# Fitting a minibinder to a helix of a DNA repair protein

How does a small protein grip a surface where greasy, polar and charged groups sit side by side? The site on this target, methylated-DNA--protein-cysteine methyltransferase from Caldicellulosiruptor, puts methionine and tryptophan beside histidines and a glutamate. Covering the nonpolar atoms risks cutting their polar neighbours off from water.

Target sequence: MKISIGYLLSPLGLIKIVGQDDSVVSVEFVSHKDEDEVISPVVKEAILQLEEYFEGKRTTFELKLQLQGTEFQKRVWNELIKVPFGSVISYRELAKKVGKPQGARAVGNAVGKNPAVIIVPCHRVVKSDGTLGGYSAGIHKKMWLLEHEKITF

Starting binder, 92 residues: SVLEFSRAGFRSFTREELEEIQREIKEAAKKKDKKRLKKIRKRFARELRKRAEKKGFRLPEKQRPFFEKEVRVILLMLRHGLIDEAIDFYYN

Modelled complex:
Amino acid sequence: MKISIGYLLSPLGLIKIVGQDDSVVSVEFVSHKDEDEVISPVVKEAILQLEEYFEGKRTTFELKLQLQGTEFQKRVWNELIKVPFGSVISYRELAKKVGKPQGARAVGNAVGKNPAVIIVPCHRVVKSDGTLGGYSAGIHKKMWLLEHEKITF
Amino acid sequence: SVLEFSRAGFRSFTREELEEIQREIKEAAKKKDKKRLKKIRKRFARELRKRAEKKGFRLPEKQRPFFEKEVRVILLMLRHGLIDEAIDFYYN
């Protein structure tokens, strides 16, 4: 088991990427560097792909993920990954897709615990009435990402 | 930074001014009036930049596309009735 750490300064602030072996474990917005960088091929590739996303040159990510969570959380995150760039899904529709059609609240909690922002696109989840909903890193970042993907909702 | 520039301009808008912009953009969006939406955006971008520059902030030319994106983000927030959230974010 080999842990790697890298940072990317993005238009939305500093992003910390954590890798384990050949997989991305987490991507999160941070206020400062709190660990020394330990660059690996997977972290370097994740930084490159995130740079391309922010530059508007990339719409899909080709990265191996190893996300830690409950079985339910992993089902939610795996369905989220299928939501394409420039599209949205409602909490209610996502709940149906993961087999819990009455579980929009539970799905919302799982969405909010997303360990790999942007790559697992929790910003693409909105309320069924067309309103925005929450975002763990703040509403401005969610709106910025939606505008970046040219989503009009 | 572009965000600091945008915040400097944004802080000079009164809540009343922002509420009027919100009303205008929501009305134009409801009518699907693309020409009016573009006009509102251009006017807001010009005024936001003017107010930031009056406070001594400058916007390097290479950062202009990022400023235009921030303008669209602010107006998208107002379009969705998020004036309190915009104030909370941009005043800090």
């Amino acid at each position: 088991m080999k842990i790697s750490i890298g940072y990317l300064l993005s238009p939305l602030g500093l992003i910390k990427i954590v890798g384990q072996d050949d997989s991305v474990v987490s991507v999160e917005f941070v206020s400062h560097k709190d660990e020394d960088e330990v660059i690996s091929p997977v972290v370097k590739e994740a930084i490159l792909q995130l740079e391309e996303y922010f530059e508007g040159k990339r719409t899909t990510f080709e990265l191996k993920l190893q996300l830690q969570g409950t079985e339910f959380q992993k089902r939610v995150w795996n369905e989220l990954i299928k939501v394409p760039f420039g599209s949205v899904i409602s909490y209610r529709e996502l709940a149906k897709k993961v087999g819990k059609p009455q579980g929009a609240r539970a799905v919302g909690n799982a969405v909010g615990k997303n360990p790999a922002v942007i790559i697992v696109p929790c910003h693409r989840v909105v309320k069924s009435d067309g309103t925005l909903g929450g975002y763990s890193a703040g509403i401005h970042k969610k709106m910025w990402l939606l505008e970046h993907e040219k989503i009009t909702f | 930074s572009v965000l600091e520039f945008s915040r400097a301009g944004f802080r000079s808008f009164t809540r009343e001014e922002l509420e009027e912009i919100q009303r205008e953009i929501k009305e134009a969006a409801k009518k699907k009036d693309k020409k009016r939406l573009k006009k509102i955006r251009k006017r807001f971008a010009r005024e936001l930049r003017k107010r930031a520059e009056k406070k001594g902030f400058r916007l390097p030319e290479k950062q202009r596309p990022f400023f235009e994106k921030e303008v669209r983000v602010i107006l998208l927030m107002l379009r969705h009735g998020l004036i309190d959230e915009a104030i909370d974010f941009y005043y800090n």

All structures and outcomes here are computational predictions, untested by experiment.

Binder helix 4 initially lies against target H140, M143, W144, E147 and H148 and reaches target F153 in a loop, while binder helix 5 meets target H140. Each candidate makes replacements in the template, the best binder so far, and is compared with it.

## Helix 4 and its surroundings

What follows from K to E at position 34 and F to N at position 66? Binder K34, in helix 3, has no lasting target contact, and F66, in helix 4, grazes target P11.

Prediction: The pair is advantageous, and this candidate becomes the template. Neither new residue touches the target steadily, so the contacts leave the gain unexplained.

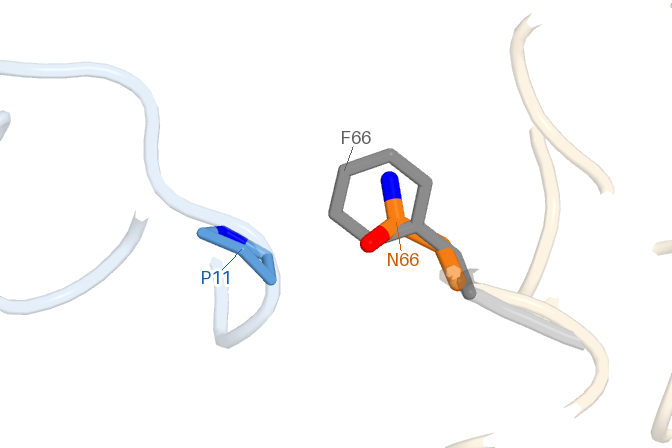
F to N at position 66 near target P11, with the old side chain gray, the new one orange and the target blue. Here and below, any dashes link polar atoms that lie close in one sampled model; some don't hold up in repeat predictions, and the text doesn't count them.

How does the binder take K to L at position 69, L to M at 76, M to Q at 77 and Y to Q at 90? K69 meets target W144 and hydrogen-bonds to H148. L76 touches target M143 and E147, M77 touches target M143, and Y90 hydrogen-bonds to target H140.

Prediction: Modelled affinity is lower. L69 loses the hydrogen bond, M76 meets target M143 and F153, and Q77 bonds to target H140, which Q90 only brushes. Lost polar contacts may outweigh the new one.

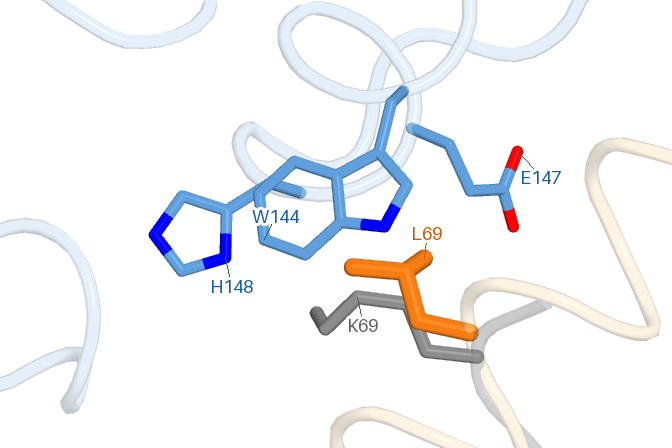
K to L at position 69, with target W144, E147 and H148.

What about E to H at position 70, R to N at 72, L to T at 76 and M to Y at 77? E70 hydrogen-bonds to target H140, R72 forms a salt bridge with target E147, and L76 and M77 cover target M143.

Prediction: The set is severely damaging. No reliable binding arrangement emerges, and the blame cannot be assigned to one replacement.

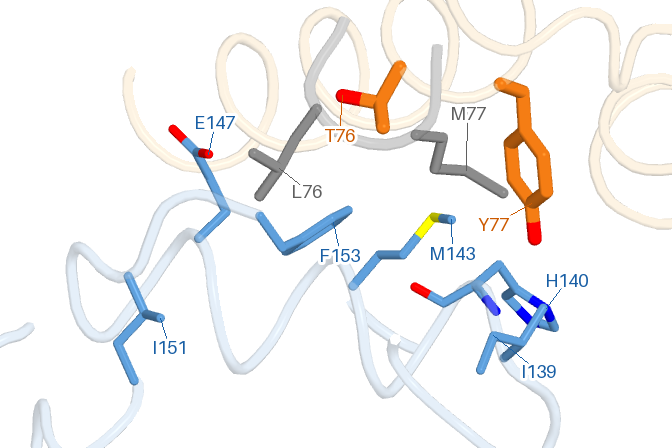
M to Y at position 77 and L to T at 76, with target I139, H140, M143, E147, I151 and F153.

What comes of V to D at position 73 with H to W at 80? V73 nestles among target M143, W144 and E147, while H80 rests on target F153 and hydrogen-bonds to its backbone.

Prediction: Expected affinity is far lower, and the binder's placement is uncertain. Burying aspartate beside a target glutamate is plausibly costly, though the bulky tryptophan may contribute.

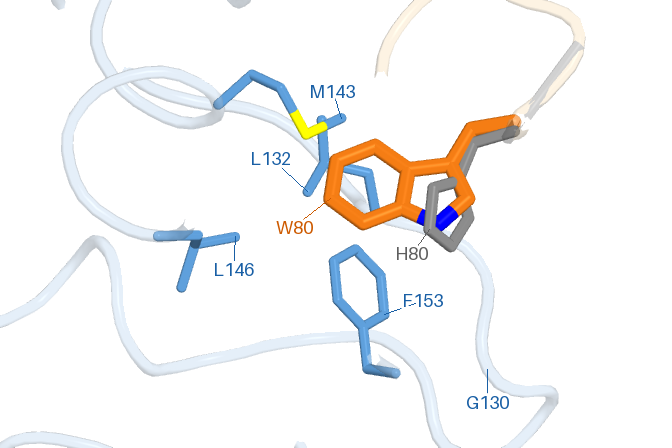
H to W at position 80, overlaid on the template's pose, with target G130, L132, M143, L146 and F153.

How do K to R at position 69 and F to V at 89 fare? K69 contacts target W144 and H148, and F89, in helix 5, leans on target H140.

Prediction: Together they are harmful. R69 keeps those contacts and adds a salt bridge to target E147, while V89 still reaches target H140. Valine's smaller surface may be the cost, but the effects are not separated.

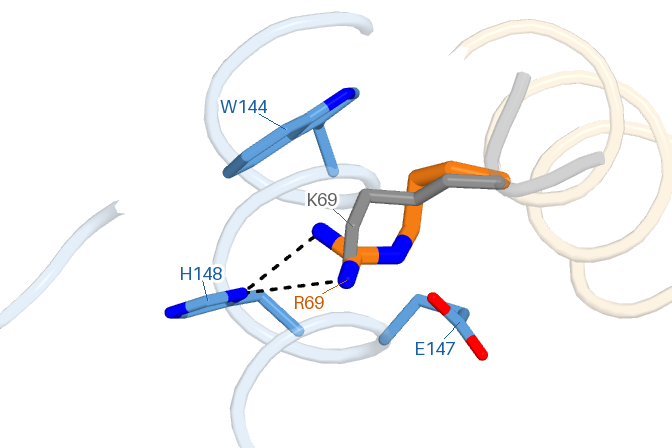
K to R at position 69, with target W144, E147 and H148.

Does K to R at position 55 matter? This helix 3 lysine makes no regular contact with the target.

Prediction: The replacement is tolerated, with no clear gain, and is not kept. Arginine preserves the charge and likewise stays out of the interface.

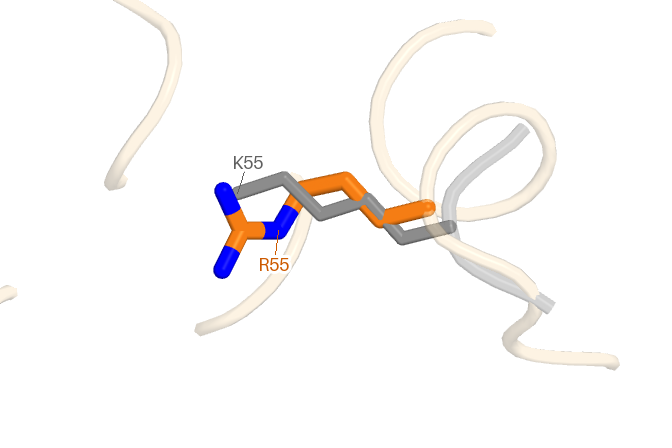
K to R at position 55, with no target residue close enough to draw.

What happens with K to L at position 69, L to F at 76, M to N at 77 and Y to Q at 90? K69 and Y90 hydrogen-bond to target H148 and H140 respectively, and L76 and M77 lie against target M143.

Prediction: Computed affinity is much lower, with no dependable model of the complex. This candidate differs from the earlier one at these positions only in F76 and N77, suggesting that this pair fits less well than M76 and Q77.

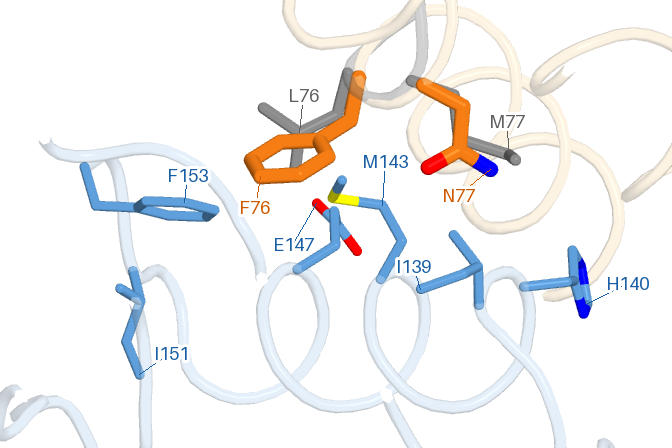
L to F at position 76 and M to N at 77, overlaid on the template's pose, with target I139, H140, M143, E147, I151 and F153.

What does R to Y at position 72 do alone? R72 lies along target E147 and pairs with its charge.

Prediction: It is very harmful. Y72 still touches target E147, but the salt bridge disappears, and binder V73 and L76 lose contact with that glutamate. A neutral ring apparently cannot stand in for the positive charge.

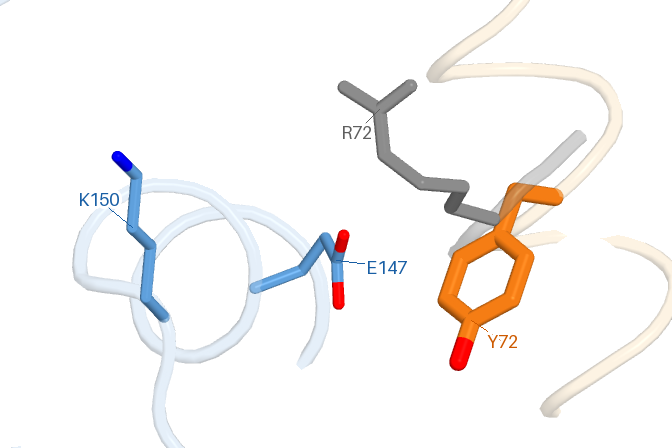
R to Y at position 72, with target E147 and K150.

## Around target I139, H140 and W144

What results from E to K at position 34, H to R at 80, A to L at 86 and Y to F at 90? E34 and A86 lack stable target contacts. H80 hydrogen-bonds to the backbone of target F153, and Y90 to target H140.

Prediction: Modelled affinity is higher, and all four enter the template. R80 keeps the backbone bond, L86 and F90 skim target H140, and the restored K34 stays clear. Binder V2 and N66 now meet target P11, and K69 gains packing against target E147 as L76 loses it. The binder may sit better overall, though no single replacement can be credited.

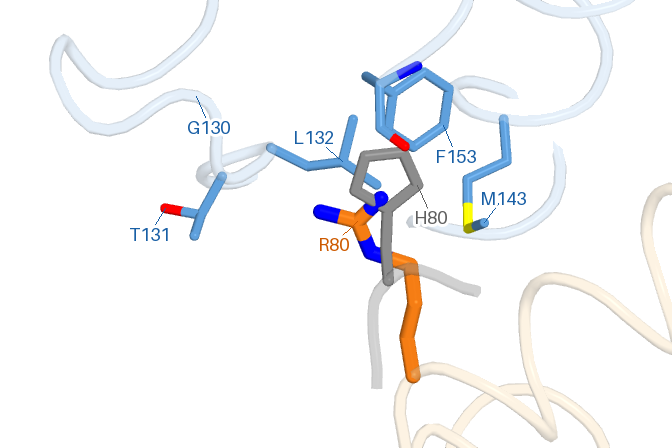
H to R at position 80, with target G130, T131, L132, M143 and F153.

How does E to F at position 85 turn out? In this template E85, on helix 5, rests against target I139.

Prediction: The replacement is strongly damaging. F85 touches the same isoleucine, so the contacts offer no explanation. A nonpolar neighbour does not guarantee that a greasier side chain helps.

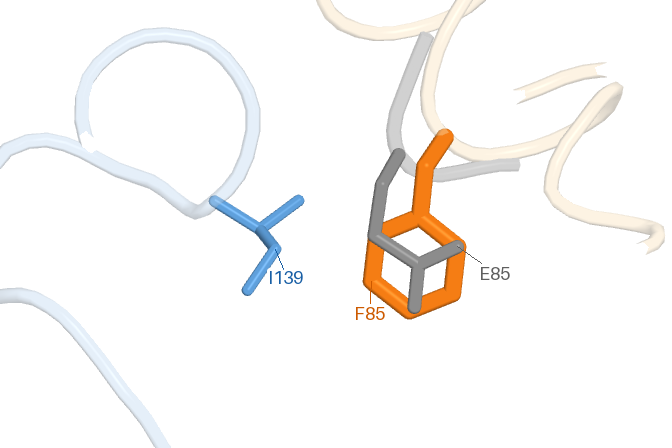
E to F at position 85, with target I139.

And E to T at position 70? E70, on helix 4, lies against target H140 and hydrogen-bonds to it.

Prediction: This is helpful, and T70 joins the template. It hydrogen-bonds to target W144 instead, while N66 gains a bond to the backbone of target F54 and V73 reaches target H140. The shorter side chain may let the helix settle more snugly.

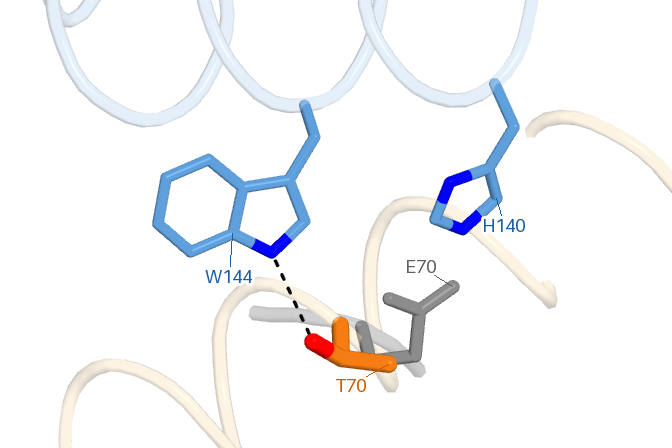
E to T at position 70, with target H140 and W144.

## The target loop at P11 and L12

What is the effect of S to F at position 1, V to W at 2, N to F at 66 and L to N at 76? At the binder's tip, S1 touches target L9 and V2 target P11. N66 contacts target P11, W144 and the F54 backbone, and L76 covers target M143 and F153.

Prediction: Expected affinity falls sharply. W2 bonds to the backbone of target P11, but F1 scarcely reaches target L9, F66 cannot hydrogen-bond to target F54, and N76 leaves target F153. K69 also loses its bond to target H148. The large rings may unseat the binder, although N76 could share the blame.

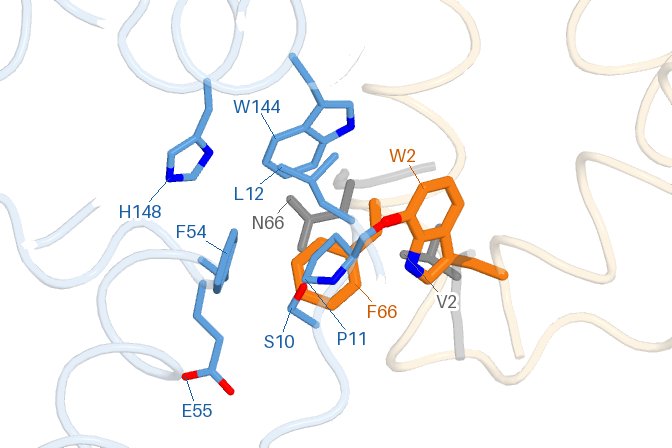
N to F at position 66 and V to W at 2, with target S10, P11, L12, F54, E55, W144 and H148.

Where do T to W at position 70, R to V at 80, E to Y at 85 and F to D at 89 lead? T70 bonds to target W144 and R80 to target F153. E85 touches target I139, and F89 spans target H140 and K141.

Prediction: The combination is harmful. W70 and Y85 gain bonds to the target backbone at P11 and I139, but V80 loses hold of the target and D89 retains only target H140. The bonds from binder N66 and K69 also vanish, so the gains probably fail to repay the losses.

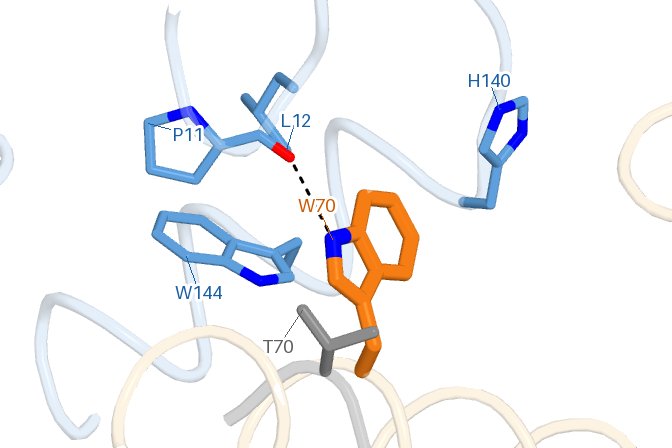
T to W at position 70, with target P11, L12, H140 and W144.

## Around target M143 and E147, and the supporting helices

What does L to K at position 76 bring? L76 sits on target M143 and F153.

Prediction: Computed affinity is higher, and K76 is carried forward. It gives up target M143, keeps F153 and forms a salt bridge with E147, while binder F89 gains target L12. Lysine likely suits this mixed spot because its carbon chain packs while its tip pairs with the acid.

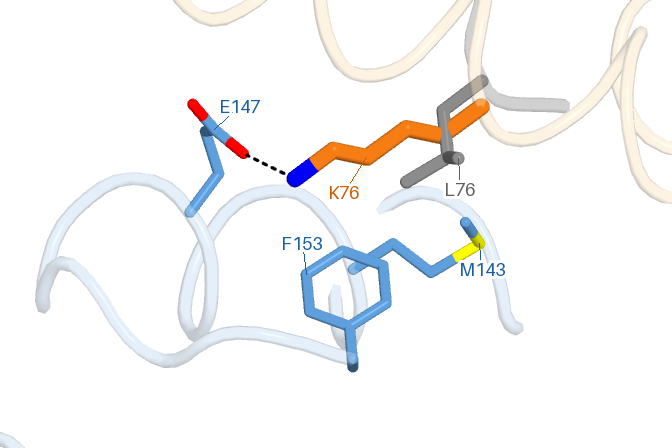
L to K at position 76, with target M143, E147 and F153.

How about K to R at position 50? K50, in helix 3, has no persistent target partner.

Prediction: It is harmless, but about level with the template, which stays unchanged. R50 finds no partner either, as might be expected outside the interface.

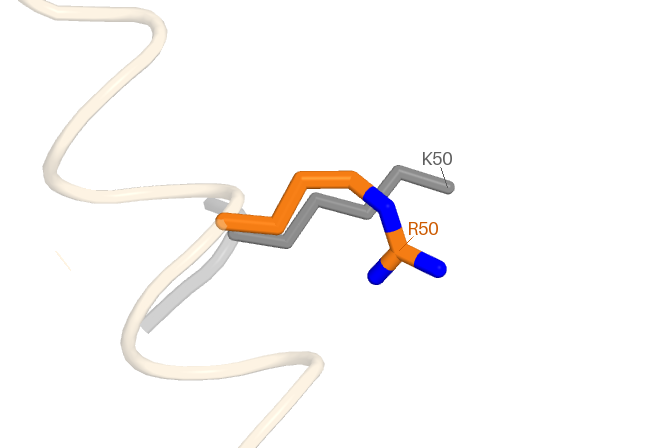
K to R at position 50, with no target residue near enough to show.

What follows P to L at position 60, E to Q at 68, K to L at 76 and Y to N at 91? K76 engages target E147 and F153. P60 in a loop, E68 in helix 4 and Y91 in helix 5 have no lasting target contacts.

Prediction: This candidate has lower modelled affinity. L76 trades the salt bridge for target M143, F89 loses target L12, and the other new residues stay clear. That fits a preference for lysine at 76, though the others could affect the fold.

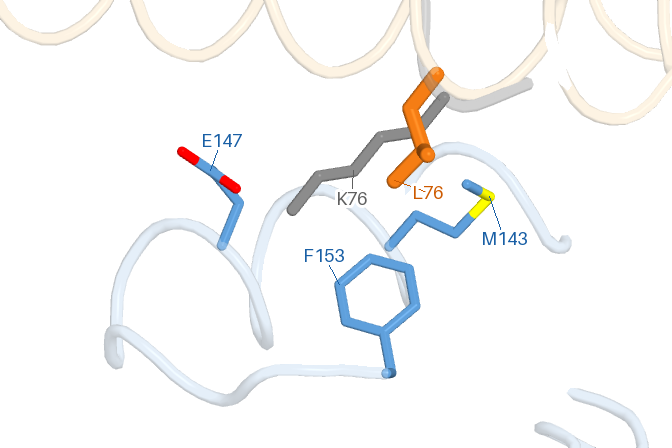
K to L at position 76, with target M143, E147 and F153.

What difference does V to I at position 73 make? V73 now sits among target H140, M143, W144 and E147.

Prediction: It is highly damaging. I73 loses target H140, and helix 5 loses contact with target L12, I139 and K141. The extra carbon probably wedges apart closely fitted surfaces.

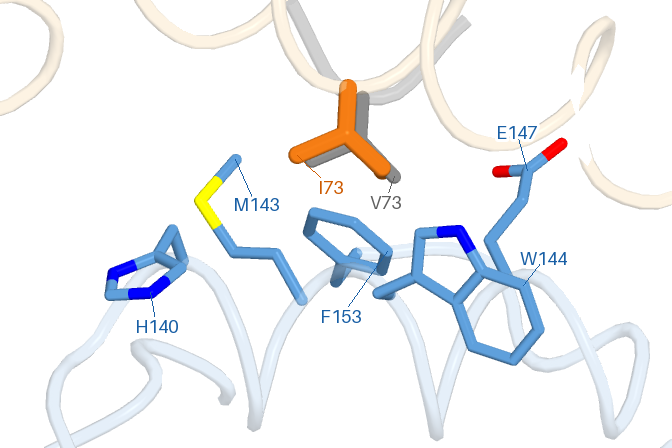
V to I at position 73, with target H140, M143, W144, E147 and F153.

## The whole interface

The best design is the candidate that introduces K76, and it also carries N66, T70, R80, L86 and F90. Its predicted affinity is far higher than the starting binder's, and its interface is modelled with confidence.

Final sequence: SVLEFSRAGFRSFTREELEEIQREIKEAAKKKDKKRLKKIRKRFARELRKRAEKKGFRLPEKQRPNFEKTVRVILKMLRRGLIDELIDFFYN

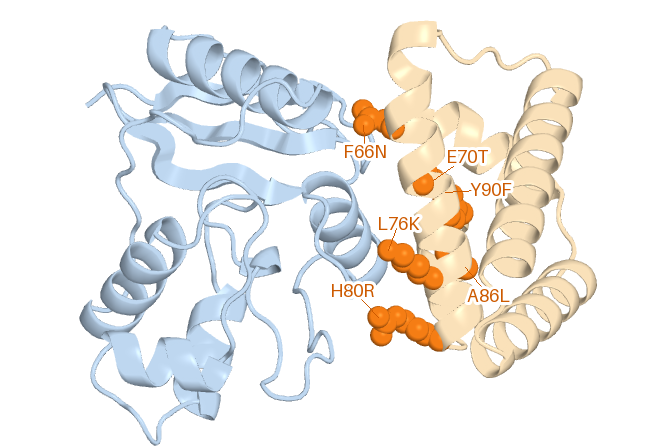
The final complex, with the target pale blue, the binder pale orange and side chains that differ from the start as orange spheres.

The predictions favor a helix centred on a small nonpolar residue, V73, with M77 covering target H140 and M143. Long, positive side chains surround them: R72 and K76 pair with target E147, K69 bonds to target H148, and R80 to the backbone of target F153. Compact polar residues suit positions 66 and 70, where asparagine bonds to the backbone of target F54 and threonine to target W144. At the edges, S1 and V2 meet target L9 and P11, E85 meets target I139, and F89 spans target L12, H140 and K141.

The clearest predicted penalties, each from a lone replacement, come with isoleucine at 73, tyrosine at 72 and phenylalanine at 85. Combined replacements argue less firmly against an acid at 73, large rings beside target P11 and a smaller side chain at 89.